Student: The target is Response receiver, from Geotalea, and the binder is a nanobody. Both chains are numbered sequentially from their first residue.
Target sequence: MASAKNEKKARILIAEDDPMASNLLQNMLDLIGFDTDVAQTGAEAVKMWEQGEYDLITMDVQMPRMDGLTATRIIREKEKATGGHIPIVAMSAHTFSEDEEKGYAAGMDAYLTKPLDLEHGLATIKALIEC
Starting nanobody: QVQLVESGGGLAQAGGSLRLSCAASGRISSLLLMAWFRQPPGKEREFVAAGFVRGDNTYYADSVKGRFTISRDNAKNTVYLQMNSLKPEDTAVYYCAATSRLQVEEPRYYQYWGQGTQVTVSS

In silico complex, binder last:
Amino acid sequence: MASAKNEKKARILIAEDDPMASNLLQNMLDLIGFDTDVAQTGAEAVKMWEQGEYDLITMDVQMPRMDGLTATRIIREKEKATGGHIPIVAMSAHTFSEDEEKGYAAGMDAYLTKPLDLEHGLATIKALIEC
Amino acid sequence: QVQLVESGGGLAQAGGSLRLSCAASGRISSLLLMAWFRQPPGKEREFVAAGFVRGDNTYYADSVKGRFTISRDNAKNTVYLQMNSLKPEDTAVYYCAATSRLQVEEPRYYQYWGQGTQVTVSS
Repeated sequence: MASAKNEKKARILIAEDDPMASNLLQNMLDLIGFDTDVAQTGAEAVKMWEQGEYDLITMDVQMPRMDGLTATRIIREKEKATGGHIPIVAMSAHTFSEDEEKGYAAGMDAYLTKPLDLEHGLATIKALIEC
Repeated sequence: QVQLVESGGGLAQAGGSLRLSCAASGRISSLLLMAWFRQPPGKEREFVAAGFVRGDNTYYADSVKGRFTISRDNAKNTVYLQMNSLKPEDTAVYYCAATSRLQVEEPRYYQYWGQGTQVTVSS
């Protein structure tokens, strides 16, 4: 048996079209013990989620071609057929209540403002992964 | 409460080198990034370089890439900026900054700032 401390690393799918932003988030999450993969569009995020095993998605709301709200709706629709509910955390530069409400209506579980605050961001991610 | 104190500025000749230091004290465990910004005469403050306070990830403005190196001495809680192949356009007040926010280049997201140190590069 592995030690009590050696639990399987949680794997996070980062949906973010800006390579600098995704690399930065990946570096931060790697340092604190998460495995990560990057999707550059909403469509890629849906595909990767279908094909892989992820514990959480950080979903940038604003992406070209397929945005984060659309990608979230697609995932939630597919989950009706397959079961499960992957935690999805919205990432947005805007925090107006209307924008946040759209995120939750699309099926997101939490809403974080960019740039991510280390303490608040990690607490949110860990809480959703741990249930 | 993080305090940042820069040192190492001064006068250099074009092609020369300087090394800036930034000593951090206080609640540094809350920090994610430490960075150098500069304000050239008559211009806005601009990003120079940043690094995560843990690990080896570093970021550079295009104008300094290959000439400047950011590094960290964790035992001293000190970040350095090694500036080589200096140019007159590098003349600026250099600021050390730190943040808990995941943003590298925008000064408005840096929570803590030093007082600045003048670097002057003569032609």

Tutor: Keep in mind that every structure and outcome here is computed by a structure prediction model; no experiment has checked any of it.

Student: The first candidate carries Arg101→Gly, in CDR3 of the binder. How does it fare?

Tutor: It ranks far worse, so the starting design remains the incumbent. Arg101's side chain hydrogen-bonds to the backbone of the target's Pro115 and packs against Pro115 and Asp117. With glycine, the model no longer settles on a confident placement. Glycine has no side chain to replace those contacts, which probably contributes.

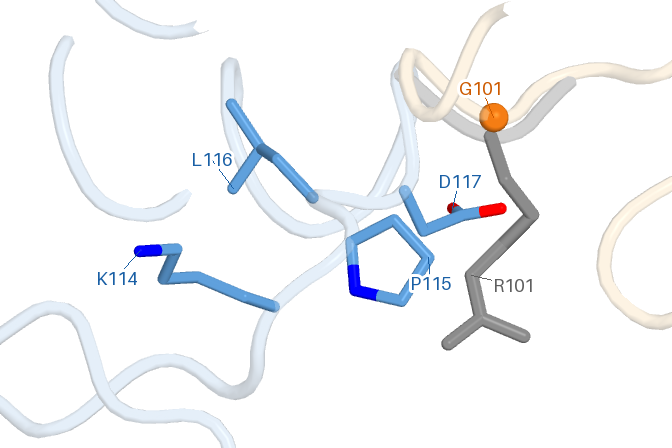
Arg101→Gly, laid onto the earlier design's pose, near target residues Lys114, Pro115, Leu116 and Asp117; old side chain gray, new one orange, target blue. Only one of the repeated predictions is pictured each time, with dashes for its possible hydrogen bonds; only those that persist from model to model count as bonds in the text.

Student: Next is Tyr59→His, in CDR2. What does the calculation say?

Tutor: It strongly disfavors the edit, and the incumbent stands. Tyr59 packs against the target's Leu24 and hydrogen-bonds to Asn27, both on a helix. The histidine version has no reliable predicted placement. Histidine is aromatic too, but smaller and more polar, so it may suit the leucine less well.

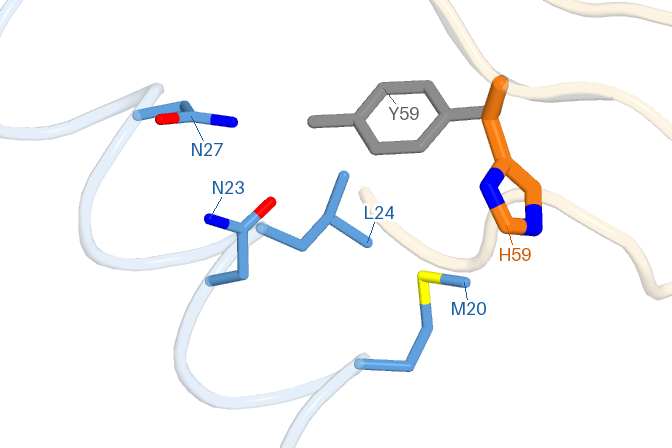
Tyr59→His, laid onto the earlier design's pose, with target residues Met20, Asn23, Leu24 and Asn27.

Student: And Tyr59→Gly, at the same position?

Tutor: Much less likely to bind, by the model; nothing is carried forward. Again the complex loses its confident placement. Glycine can offer neither the ring that meets Leu24 nor the side-chain hydrogen bond to Asn27, a plausible reason for the drop.

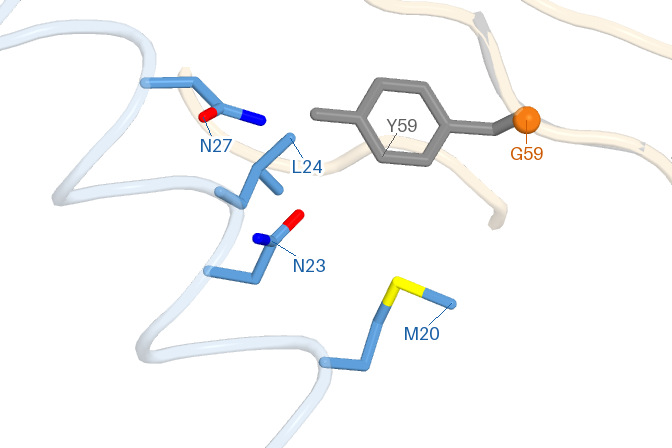
Tyr59→Gly, laid onto the earlier design's pose, with target residues Met20, Asn23, Leu24 and Asn27.

Student: Back to CDR3: what about Arg101→Phe?

Tutor: This candidate outperforms the incumbent in silico and replaces it. Phe101 gives up arginine's hydrogen bond to the Pro115 backbone but still packs against Pro115 and Asp117. The likely gain is an aromatic, uncharged surface against the proline, which seems to outweigh the lost bond.

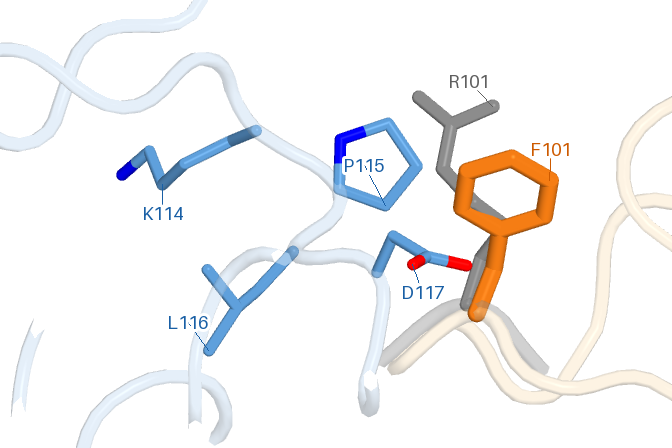
Arg101→Phe, beside target residues Lys114, Pro115, Leu116 and Asp117.

Student: With Phe101 in place, the next candidate tests the neighboring residue, Ser100→Gly.

Tutor: That one ranks worse, and the Phe101 design stays. Ser100 hydrogen-bonds to the target's Asp117, while its backbone bonds with the backbone of Leu118. Glycine keeps only the backbone pairing. Elsewhere, the binder's Arg27 gains a salt bridge with the target's Glu119, yet the total still falls. Losing a polar partner for Asp117 is the probable cost.

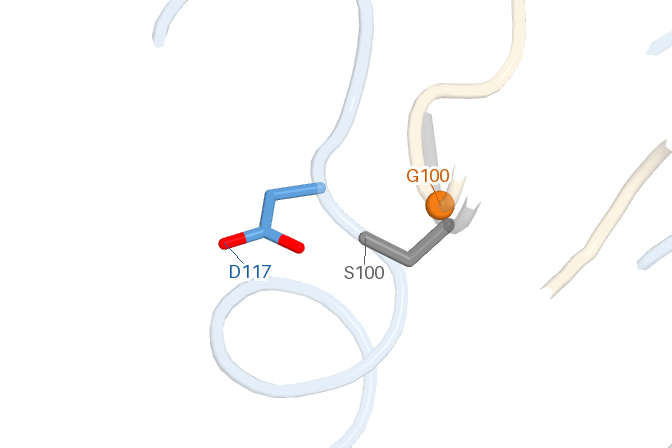
Ser100→Gly, with target residue Asp117.

Student: What does Phe52→Leu do in CDR2?

Tutor: It is expected to hurt, so Phe52 is retained. In the incumbent, Phe52 touches Leu24, Asn27 and Met28 on the target's helix; Leu52 reaches only Met28. Other binder residues pick up contacts: Leu33 with Leu24, Leu102 with Leu118, and Glu105 with Met20. These don't make up the difference, perhaps because leucine is smaller and covers less of the helix.

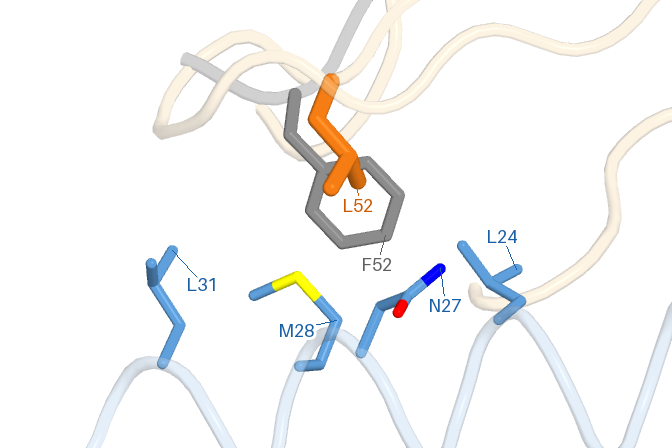
Phe52→Leu, with target residues Leu24, Asn27, Met28 and Leu31.

Student: Asn57→Lys is also in CDR2. Where does that land?

Tutor: Far below the incumbent, which is unchanged. Asn57 packs against and hydrogen-bonds to the target's Asn27. In the lysine candidate the whole predicted pose shifts: Lys57 now lies against the target's Glu101, and Phe52 loses Leu24. Lysine's positive charge may favor the acidic Glu101, at the expense of the original fit.

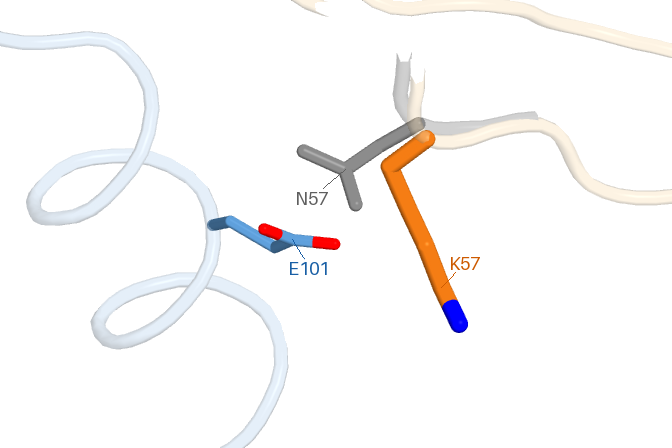
Asn57→Lys, with the old binder laid onto the new pose, near target residue Glu101.

Student: Now Tyr109→Pro, toward the end of CDR3?

Tutor: The model ranks it worse, and Tyr109 stays. Both side chains contact the target's Pro115, so the contact list alone doesn't explain the result. One possibility is that proline, small and without an aromatic ring, makes a poorer partner for Pro115.

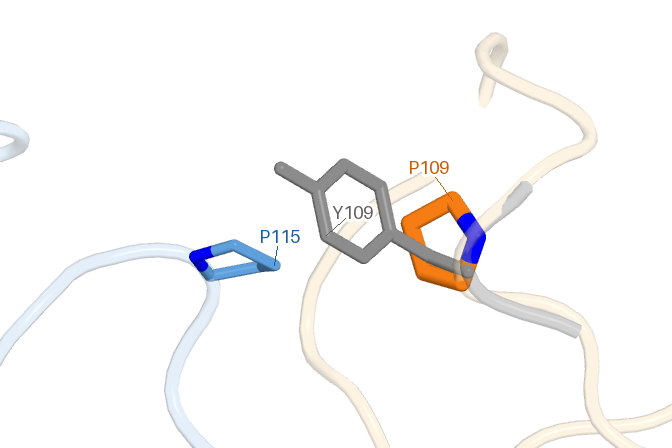
Tyr109→Pro, with target residue Pro115.

Student: Consider Val104→Leu, in the middle of CDR3.

Tutor: It is favored by the calculation and becomes the incumbent, alongside Phe101. Valine and leucine both pack against the target's Leu24. Leucine is the larger of the two greasy side chains, so it may fill the space beside that residue better.

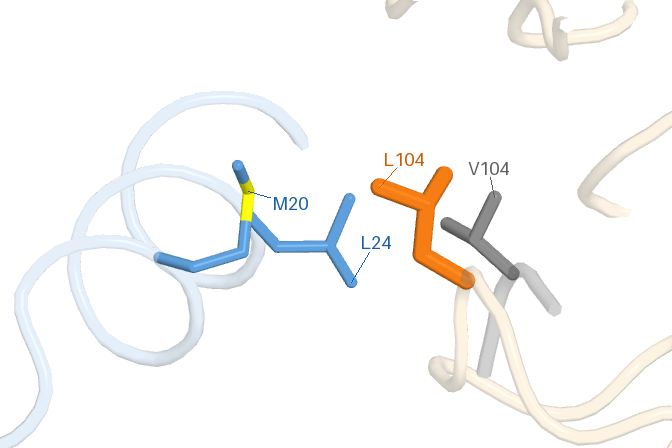
Val104→Leu, with target residues Met20 and Leu24.

Student: The incumbent now has Phe101 and Leu104. What happens on adding Tyr59→Arg?

Tutor: The prediction falls sharply, and the edit is dropped. Tyr59's packing on Leu24 and hydrogen bond to Asn27 give way to a complex the model cannot place with confidence. Arginine can form hydrogen bonds, but its charge is a poor match for a leucine, which may be part of the trouble.

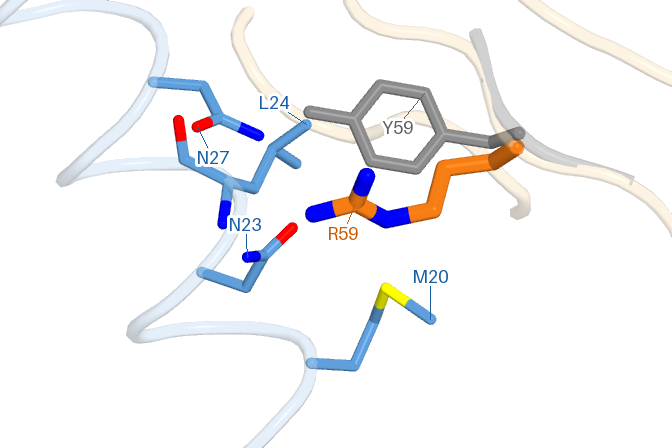
Tyr59→Arg, laid onto the earlier design's pose, with target residues Met20, Asn23, Leu24 and Asn27.

Student: Phe52→Ile puts a branched side chain where leucine was tried before. Does that change the answer?

Tutor: It underperforms in silico, so the phenylalanine remains. Phe52 now contacts Leu24, Asn27, Met28 and Leu31; Ile52 keeps all but Met28. The binder's Leu33 gains Leu24, without rescuing the ranking. As with leucine, the smaller, non-aromatic side chain seems to be a weaker substitute.

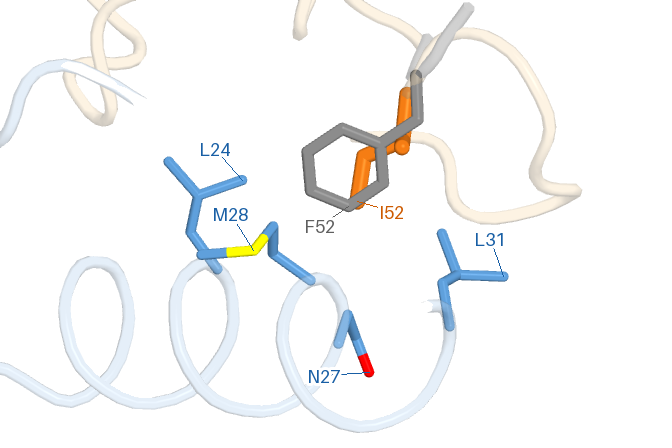
Phe52→Ile, with target residues Leu24, Asn27, Met28 and Leu31.

Student: And Tyr59→Thr, which keeps a hydroxyl group but loses the ring?

Tutor: Much worse by the model's ranking; the incumbent holds. The candidate has no confident placement, so there are no new contacts to trust. The hydroxyl alone apparently isn't enough, and threonine is far smaller than the tyrosine that covers Leu24.

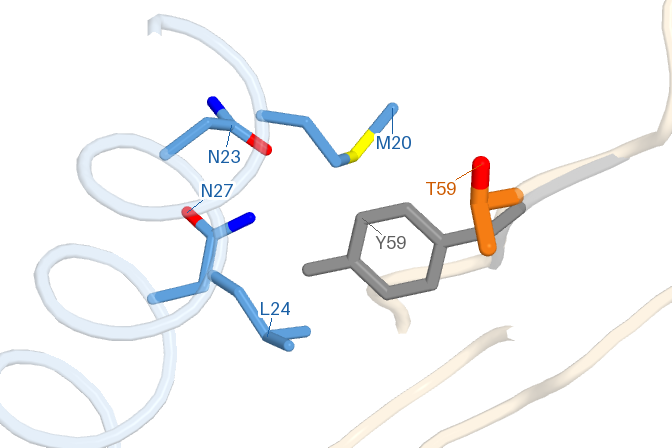
Tyr59→Thr, laid onto the earlier design's pose, with target residues Met20, Asn23, Leu24 and Asn27.

Student: Phe101→Ser revisits a position already edited. How does serine compare with phenylalanine?

Tutor: Very poorly: the candidate is predicted to be a far weaker binder, and Phe101 is kept. Serine still touches the target's Pro115 but loses Asp117. It is small and polar, so it probably offers the proline much less surface than the aromatic ring does.

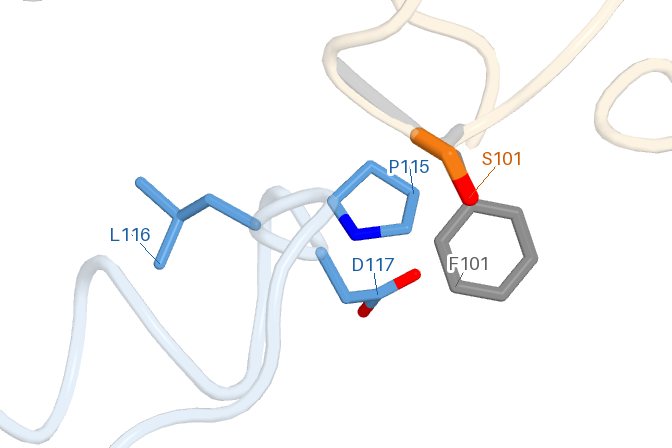
Phe101→Ser, with target residues Pro115, Leu116 and Asp117.

Student: Leu104→Ile swaps one greasy side chain for another of the same size. Does the model notice?

Tutor: It does, ranking the candidate far worse, so Leu104 stays. Both residues contact the target's Leu24, and the contacts don't account for so large a drop. Since size is equal, the side chain's shape may matter: isoleucine branches closer to the backbone, as valine does.

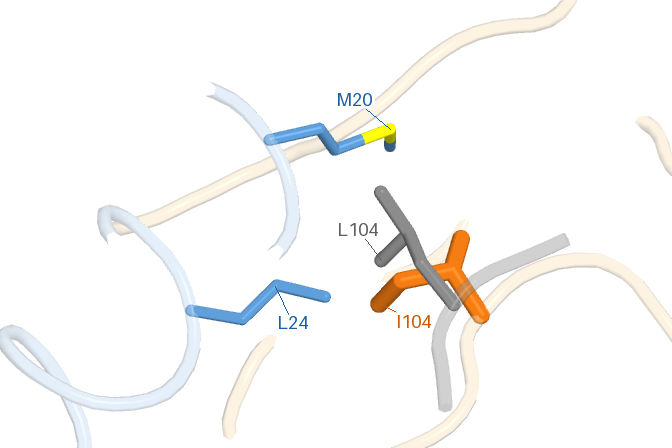
Leu104→Ile, with target residues Met20 and Leu24.

Student: What about Tyr109→Trp?

Tutor: The calculation prefers it, and Trp109 joins Phe101 and Leu104 in the incumbent. The listed contact is the same before and after, with the target's Pro115. Tryptophan's larger aromatic surface could make more of that proline.

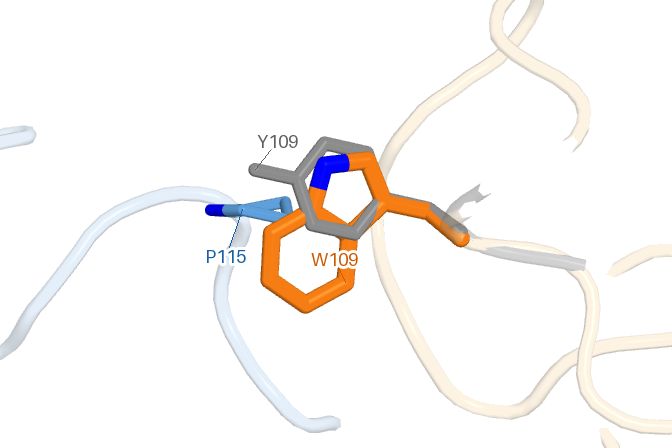
Tyr109→Trp, with target residue Pro115.

Student: On that design, try Asn57→Thr.

Tutor: It comes out about level, so the incumbent keeps Asn57. Either residue packs against the target's Asn27. Threonine is small, polar and uncharged, like asparagine, which may be why the model barely distinguishes them.

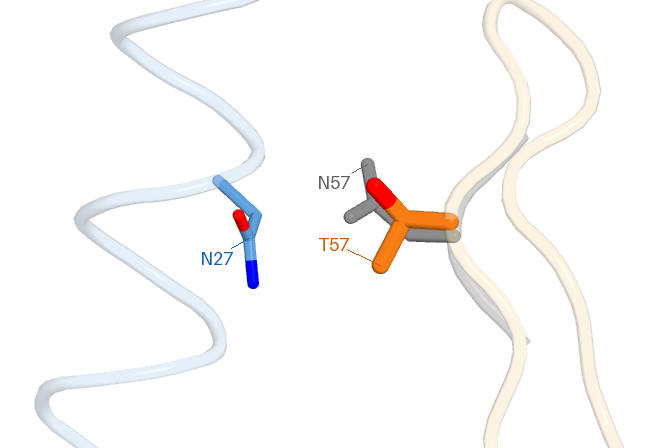
Asn57→Thr, with target residue Asn27.

Student: Last, Phe52→Ile again, this time with Trp109 present.

Tutor: It still ranks worse, and Phe52 stays. Of the target residues Leu24, Asn27, Met28 and Leu31, isoleucine holds on to Leu24 alone. Leu33 gains Leu24 and Asn57 gains a hydrogen bond to Asn27, but the loss of coverage along the helix probably counts for more.

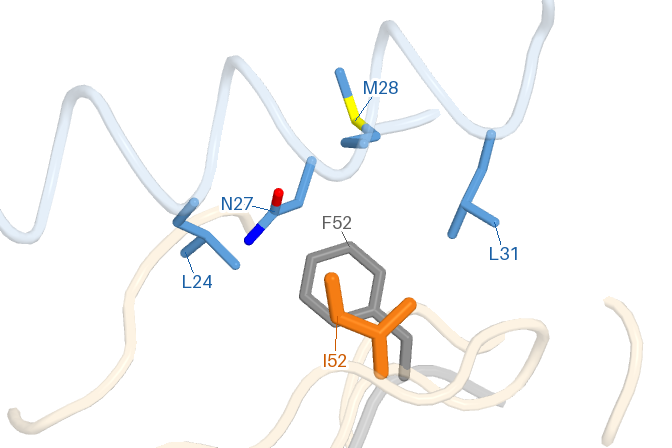
Phe52→Ile in the Trp109 design, with target residues Leu24, Asn27, Met28 and Leu31.

Student: So which design finishes on top?

Tutor: The one combining Arg101→Phe + Val104→Leu + Tyr109→Trp. It ranks far better than the start, with a confidently predicted interface.
Final nanobody: QVQLVESGGGLAQAGGSLRLSCAASGRISSLLLMAWFRQPPGKEREFVAAGFVRGDNTYYADSVKGRFTISRDNAKNTVYLQMNSLKPEDTAVYYCAATSFLQLEEPRWYQYWGQGTQVTVSS

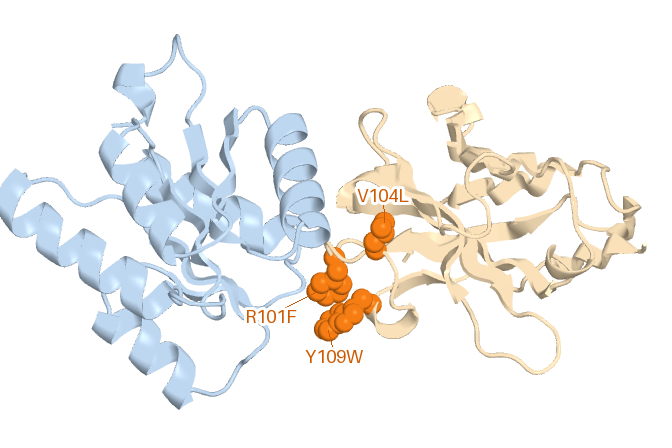
The whole final complex, target pale blue and binder pale orange, with the side chains that differ from the start as orange spheres.

Student: What does this target want from a binder, then?

Tutor: The predictions favor a greasy, aromatic-rich surface with a few well-placed polar groups. Against the helix bearing Leu24, Asn27, Met28 and Leu31, position 52 favors phenylalanine over leucine or isoleucine. Position 59 favors tyrosine, which pairs ring packing with a hydrogen bond to Asn27; histidine, glycine, arginine and threonine all cost the model its confident placement. Position 57 accepts a small, uncharged polar residue, asparagine or threonine, but not lysine. Position 104 favors leucine over valine or isoleucine, for reasons the contacts leave open.

At the loop around Pro115, position 101 favors phenylalanine over arginine, with glycine and serine far behind, and position 109 favors tryptophan, then tyrosine, then proline. Next door, serine at 100 is worth keeping for its hydrogen bond to Asp117. Leu102, which packs against Leu24, Leu25, Met28 and Leu116, looks central too, but no edit tests it. Above all, avoid shrinking the aromatic residues at 52, 59, 101 and 109, or placing a positive charge at 57 or 59.